# Side-chain changes in a helical minibinder against FlgN

The target was the flagellar protein FlgN from Cellulomonas, or possibly one domain of it. The site was a long, mostly helical surface where hydrophobic side chains lay among charged ones, with a loop at one end. The binder had 71 residues and three helices.

Target sequence: MAGDVGLRIDEISANLGKLITMHTDVRRMRERIVSLRQQNASGVWPDIDEVSDFARRYDDALRDCDRELLAISGEIESCRVALAESARALQAQDAEVHARLVALANALETAGYATRRPMQAV

Starting binder: NKLKEIRKRLKKLKGADNIDELEAIIKELLKIHKELEEVVKEAEEIFKEGIEAYKKGGVKGLLEFERRIRQ

Predicted starting complex, target first:
């Protein structure tokens, strides 16, 4: 039983590397959306009413997408915090899994520090 | 639509009471990450394809393209 839990924690830790970059990837997704809004406004469309209407509707969709991505970034942060707290709560259960859960909790907290708008330090 | 569904899925992901739930939450987050990338890629393809649809079919081509992607 304890060995099975350790194996599952090892698999979870192997997937953690992708989660660490998730907040940065969402920020990059937002930058890609902003770039599309800029390109859409750059004069690529002829000044024809029906085309301008499409371009406006597309821009509205991009704006909504960016707003949803911002909200999603906040939800991801909430999930990260909850996961870190859950990992800590689970550390108290069995000495055999303790060190592995400590490593997981530390990795989740490290990802959180990276997501707390550290770009200002650059 | 897809992003709102993803946000709702994220809101359901709270803490885990056991290792099984912790594993499930992490796997769901990875799946969501992939779905987000697909949404952004789709937005980029719509821009490219819209320009091509206008070049090929003018206003009519663009509006028919928009009808197709509204789904």
């Amino acid at each position: 039983m304890a060995g099975d839990v350790g194996l599952r924690i090892d698999e979870i830790s192997a997937n953690l590397g992708k989660l660490i970059t998730m907040h940065t990837d969402v920020r990059r997704m937002r930058e890609r959306i902003v770039s599309l809004r800029q390109q859409n406004a750059s004069g690529v469309w002829p000044d024809i009413d029906e085309v301008s209407d499409f371009a406006r509707r597309y821009d509205d969709a991009l704006r909504d997408c960016d707003r949803e991505l911002l909200a999603i970034s906040g939800e991801i942060e909430s999930c990260r915090v909850a996961l870190a707290e859950s990992a800590r709560a689970l550390q108290a259960q069995d000495a055999e899994v303790h060190a592995r859960l400590v490593a997981l909790a530390n990795a989740l907290e490290t990802a959180g520090y990276a997501t707390r708008r550290p770009m200002q330090a650059v | 639509n897809k992003l709102k569904e993803i946000r709702k899925r994220l809101k359901k992901l709270k803490g885990a009471d056991n290792i099984d739930e912790l594993e499930a939450i992490i796997k769901e987050l990875l799946k969501i990450h992939k779905e987000l990338e697909e949404v952004v890629k789709e937005a980029e393809e719509i821009f490219k394809e819209g320009i091509e649809a206008y070049k090929k079919g003018g206003v009519k081509g663009l509006l028919e393209f928009e009808r197709r992607i509204r789904q």

All structures, and all judgments of whether binding rose, fell or held, were computed rather than measured. Each trial was built on, and compared with, the best design so far.

## Trial 1: I19E

The I19E variant was predicted to keep the affinity of the starting design. Binder I19, in helix 2, had packed against target V5, R8 and I9, whereas glutamate made no steady contact. That patch seemed to contribute little, and the change was not kept.

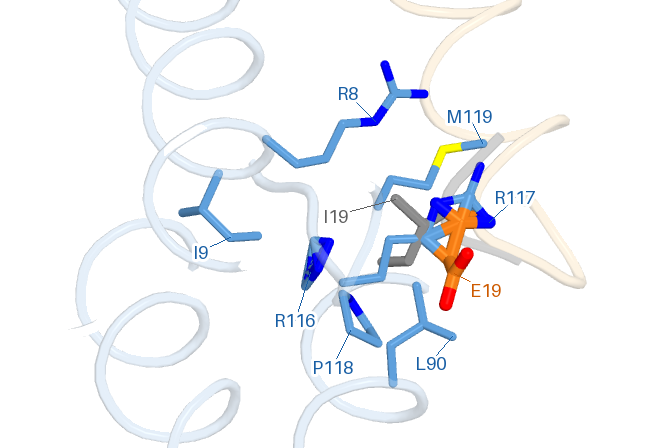
I19E, with the old side chain gray, the new one orange and target residues, including R8 and I9, blue. Only one of the repeated predictions is pictured each time, with dashes for its possible hydrogen bonds; the text counts only contacts that most of the models share.

## Trial 2: N18L

N18L appeared to improve predicted binding and was carried forward. In helix 2, asparagine had only grazed target L90, and leucine only grazed target S86, so direct contacts did not explain the gain. The pose shifted, however. Binder I19, L22 and L29 gained packing on target I12, A82 and I72 respectively, while binder L3 left target C65, E68 and L69. The benefit may have come from this reseating.

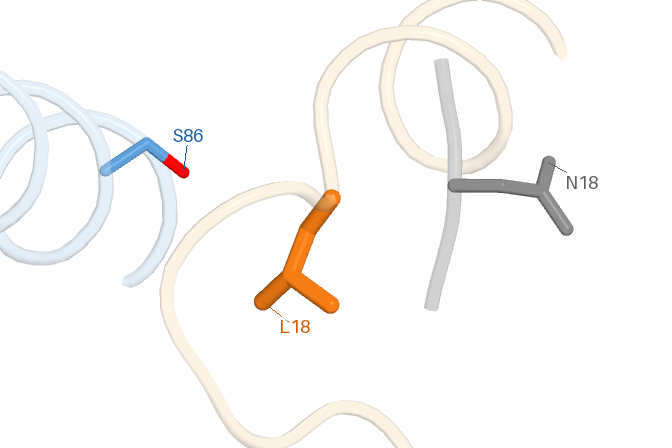
N18L near target S86, with the old binder laid onto the new pose.

## Trial 3: A43W

Variant A43W behaved in the model as a binder equivalent to the best design so far and was not kept. Tryptophan preserved this helix 2 position's backbone hydrogen bond to target Y58 and added packing on target Y58, A61, L62 and C65. Losses elsewhere, including binder I46 against target F54, may have offset the added surface.

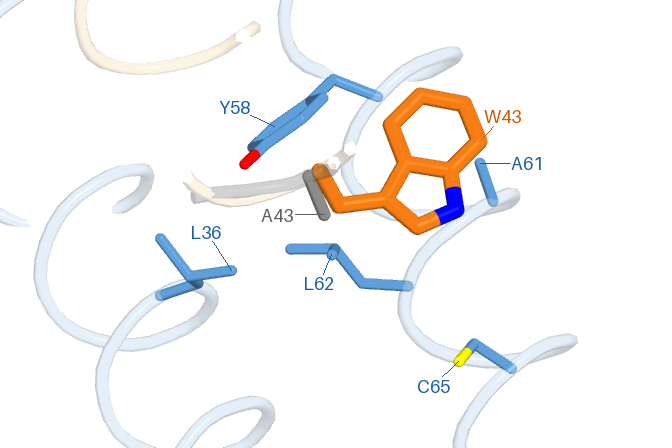
A43W with target Y58, A61, L62 and C65.

## Trial 4: I6V, E37K and L62I

Applied together, I6V, E37K and L62I were predicted to be neutral and were dropped. The shorter V6 in helix 1 nearly lost touch with target E75. Binder K37 stayed against target M29 and added a salt bridge to target D25. In helix 3, I62 held target W45 and V51 but lost P46. Small gains and losses may have cancelled.

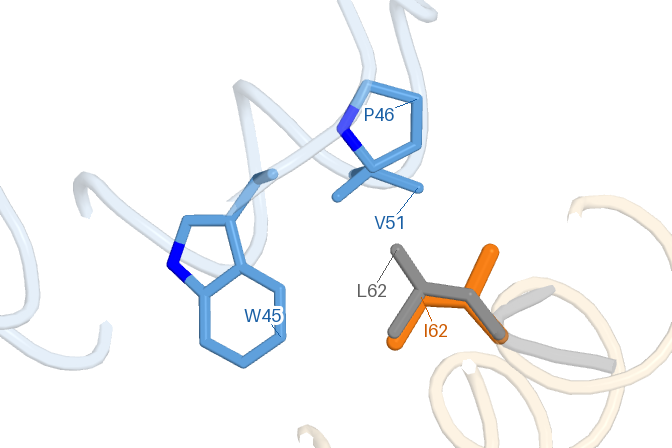
L62I with target W45, P46 and V51.

## Trial 5: I6K, I26S and K41D

The I6K, I26S and K41D variant was expected to lose affinity and was discarded. Binder I26 had packed on target N15, K18 and L19, but the small, polar serine reached only L19. Binder K6 scarcely met target E75, while D41 gained a salt bridge to target R32. Lost packing at position 26 was a plausible cause, though it was not isolated.

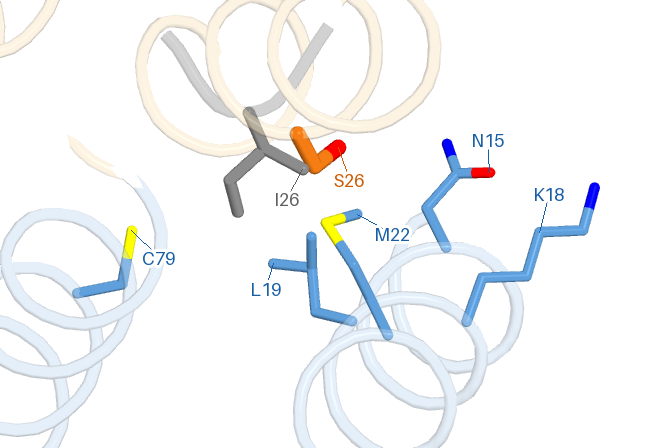
I26S with target N15, K18 and L19.

## Trial 6: L30F

L30F appeared to have no effect on predicted binding and was not kept. Leucine, in helix 2, had rested on target M22, and the ring also reached target K18 and T21. The position evidently had room for bulk without profiting from it.

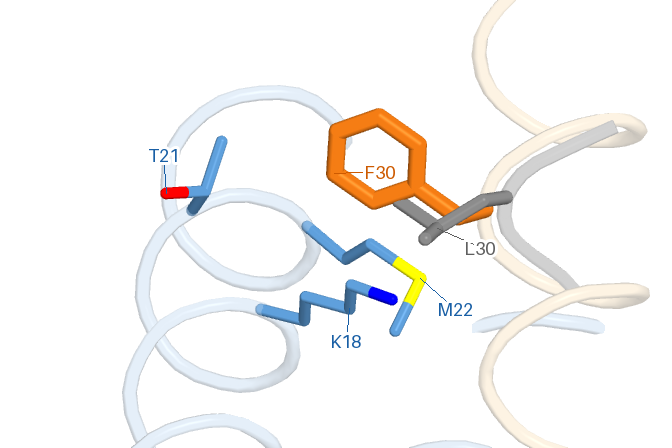
L30F with target K18, T21 and M22.

## Trial 7: L36I

Variant L36I was modelled as a compromised binder and was discarded. Binder L36 had packed on target E68, L69 and I72. Isoleucine lost I72, and binder L29 and V40 lost target I72 and M29 respectively. Isoleucine branches closer to the backbone than leucine, and that shape probably fitted the middle of the interface less well.

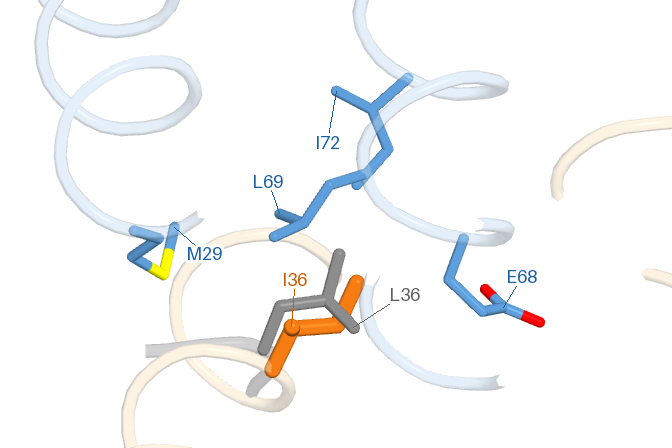
L36I with target M29, E68, L69 and I72.

## Trial 8: R70D

Applied to this binder, R70D was predicted to be neutral and was left out. The arginine, in the binder's tail, had paired with target D53 but sat near the like charge of target R57. Aspartate paired with R57 instead and packed on target F54, apparently an even trade.

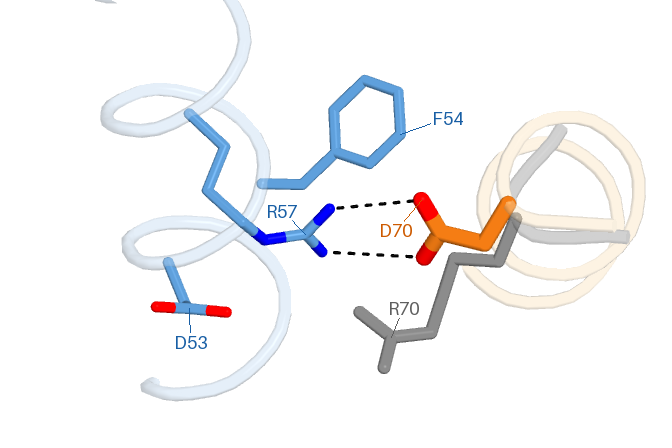
R70D with target D53, F54 and R57.

## Trial 9: R7V, E37I and I51M

The R7V, E37I and I51M variant was predicted to lose much affinity and was discarded. Binder V7 still touched target E75 but could not form arginine's salt bridge. Binder I37 kept target M29, and M51 kept target V44 and W45. The broken ion pair may have contributed, but the contacts hardly explained so large a drop.

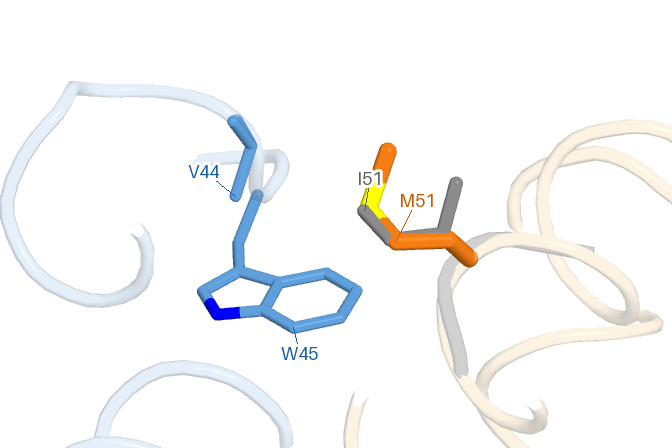
I51M with target V44 and W45.

## Trial 10: L10E, D20R and I32L

L10E, D20R and I32L together appeared to impair predicted binding severely and were dropped. Binder L10 had packed on target C79, whereas glutamate found no steady partner. Binder R20 removed a like-charge approach to target E11 without forming a lasting contact, and L32 stayed on target I72. Charging a hydrophobic helix 1 position was the likeliest, though unproven, cause.

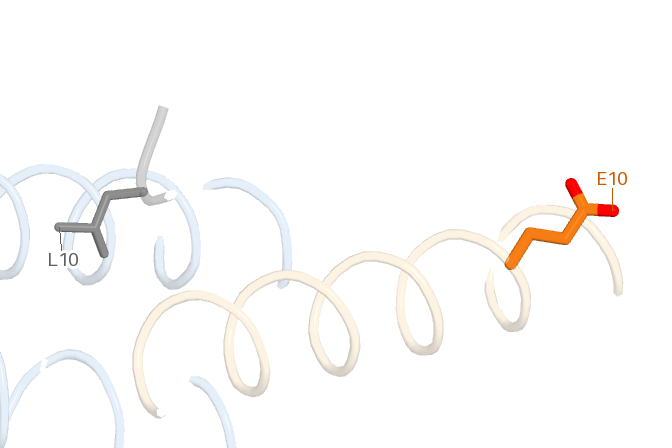
L10E, with the old binder laid onto the new pose and no target residue close enough to draw.

## Trial 11: A43Q, E66D and Q71R

The variant with A43Q, E66D and Q71R behaved in the model as an improved binder and became the best design so far. Binder Q43 kept the backbone hydrogen bond to target Y58 and added packing on target Y58 and L62. The shorter D66 retained target F54 and the salt bridge to R57 while escaping the like charge of target E50. Binder position 71 made no steady contact in either form. Relieved repulsion and added packing could both have helped, although tryptophan's extra packing at 43 had brought no gain.

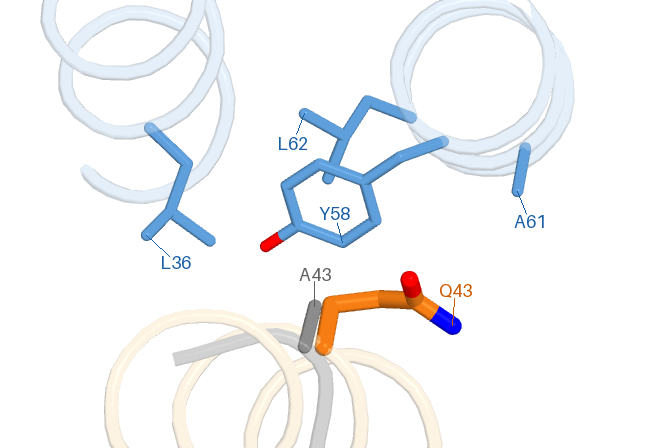
A43Q with target L36, Y58, A61 and L62.

## Trial 12: D20Y, I32M and F47I

Applied together, D20Y, I32M and F47I were predicted to be detrimental and were discarded. Binder F47, in helix 2, had nestled among target L36, Q39, N40, V44, W45 and Y58, and isoleucine reached only N40 and Y58. Binder M32 largely withdrew from target I72. New packing by binder Y20 on target V5 and R8 apparently did not compensate.

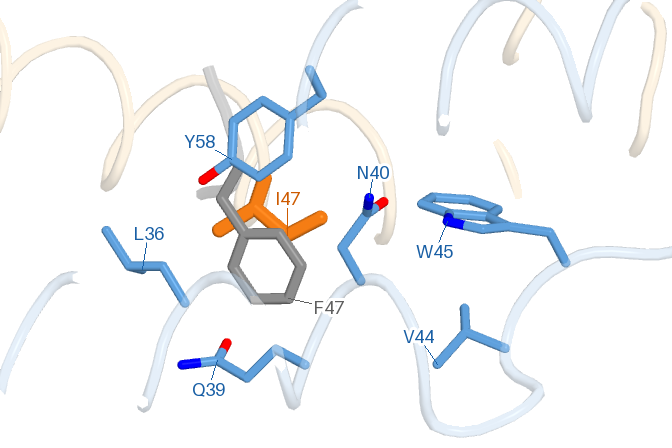
F47I with target L36, Q39, N40, V44, W45 and Y58.

## Trial 13: R9W, F47V and R71K

The R9W, F47V and R71K variant was expected to lose a great deal of affinity and was dropped. Binder R9, by then paired with target E96 and near target R100, became a tryptophan without steady contacts. Binder V47 touched only target L36 and Y58, and position 71 remained unengaged. The pose also shifted. An underfilled pocket and a lost salt bridge could each have contributed.

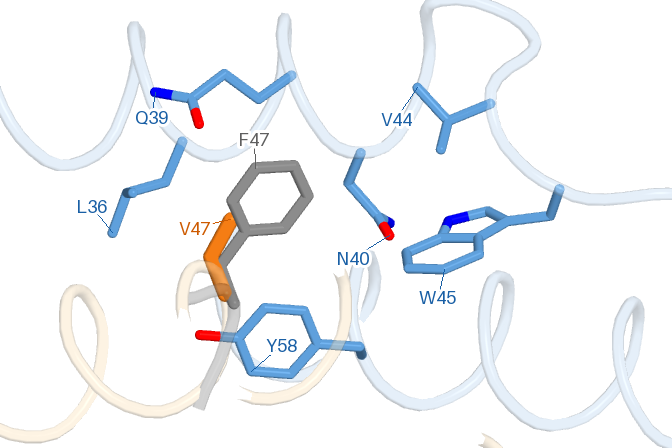
F47V with target L36, Q39, N40, V44, W45 and Y58.

## Trial 14: I32R, V40I and G50K

I32R, V40I and G50K together appeared to impair predicted binding and were not kept. Arginine at binder position 32 stayed on target I72 and added salt bridges to target E68 and E75. Binder I40 kept valine's partners, target M29, R32 and I33, while K50 packed on target W45 and F54, where glycine had only brushed W45. Nearby, binder L36 lost target I72. The larger side chains may have unsettled the fit, but the contacts gave no clear cause.

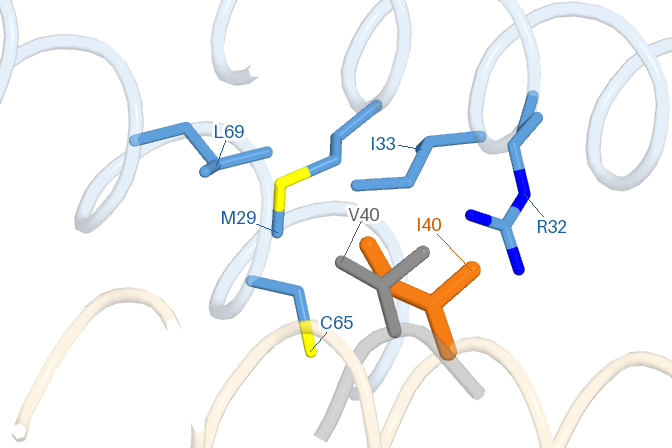
V40I with target M29, R32 and I33.

## Trial 15: L22A

Variant L22A was modelled as a binder equivalent to the best design so far and was not adopted. Alanine, in helix 2, kept target L83 but lost A82, which binder L18 picked up, perhaps in compensation. Binder H33 also lost its hydrogen bond to target D25, suggesting that this bond was dispensable.

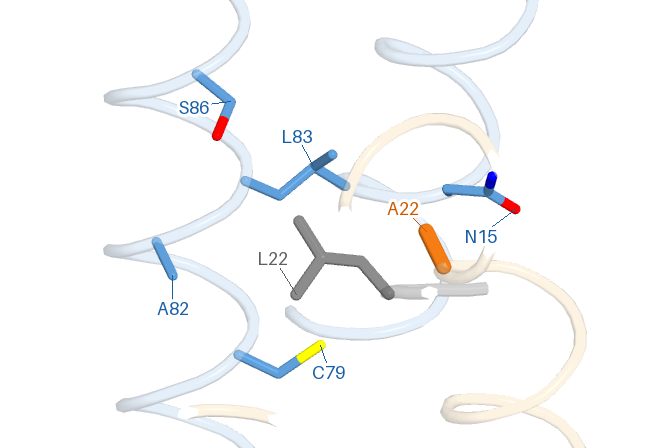
L22A with target A82 and L83.

## Trial 16: K2R, I26P and F47L

Applied together, K2R, I26P and F47L were predicted to be detrimental and were discarded. Binder position 2 made no steady contact either way. Binder P26 lost target K18 and C79 and gained L16, and proline, lacking a backbone NH, may have distorted helix 2. Binder L47 held target L36, Q39 and Y58 but lost N40, V44 and W45. Either loss could have explained the decline.

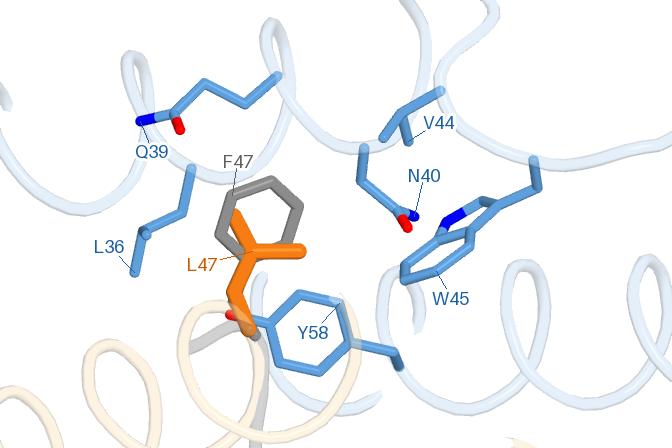
F47L with target L36, Q39, N40, V44, W45 and Y58.

## The final design

The best design overall came from trial 11 and carried N18L, A43Q, E66D and Q71R. It was predicted to bind far better than the start, with a confidently modelled interface. Helix 1, which had begun beside target E68 and I72, now lay along target V97, R100 and L104.

Final binder: NKLKEIRKRLKKLKGADLIDELEAIIKELLKIHKELEEVVKEQEEIFKEGIEAYKKGGVKGLLEFDRRIRR

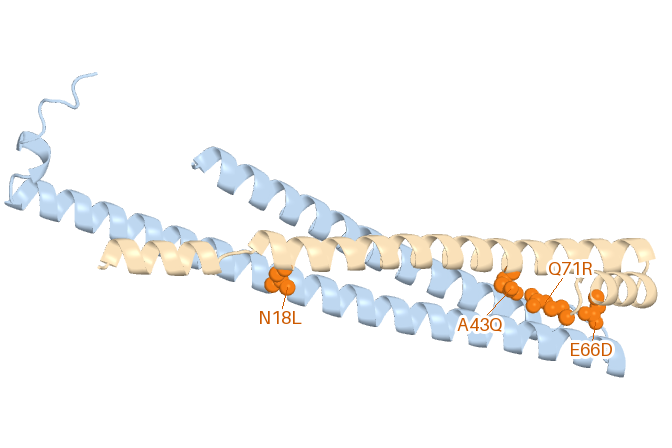
The final complex, with the target pale blue, the binder pale orange and side chains that differ from the start as orange spheres.

## What this target wants from a binder

The predictions favored a hydrophobic stripe along binder helix 2, with I26 on target L19 and C79, L29 and I32 on target I72, leucine at 36 on target L69 and I72, and V40 on target M29. They also favored phenylalanine at 47, in the pocket lined by target W45 and Y58. Every variant that replaced binder I26, I32 or F47 fared worse, though always alongside other changes.

Outside that stripe, the models favored leucine at binder position 18 and, as part of one combined change, Q43 against target Y58 and D66 paired with target R57 but clear of E50. Binder L10 and the helix 1 salt bridges also seemed worth preserving.

The predictions argued against isoleucine at 36 and, less directly, against smaller side chains at 47, serine or proline at 26, and an acid at 10. Added bulk at 30 or 43 brought no predicted gain alone, and new salt bridges did not reliably help.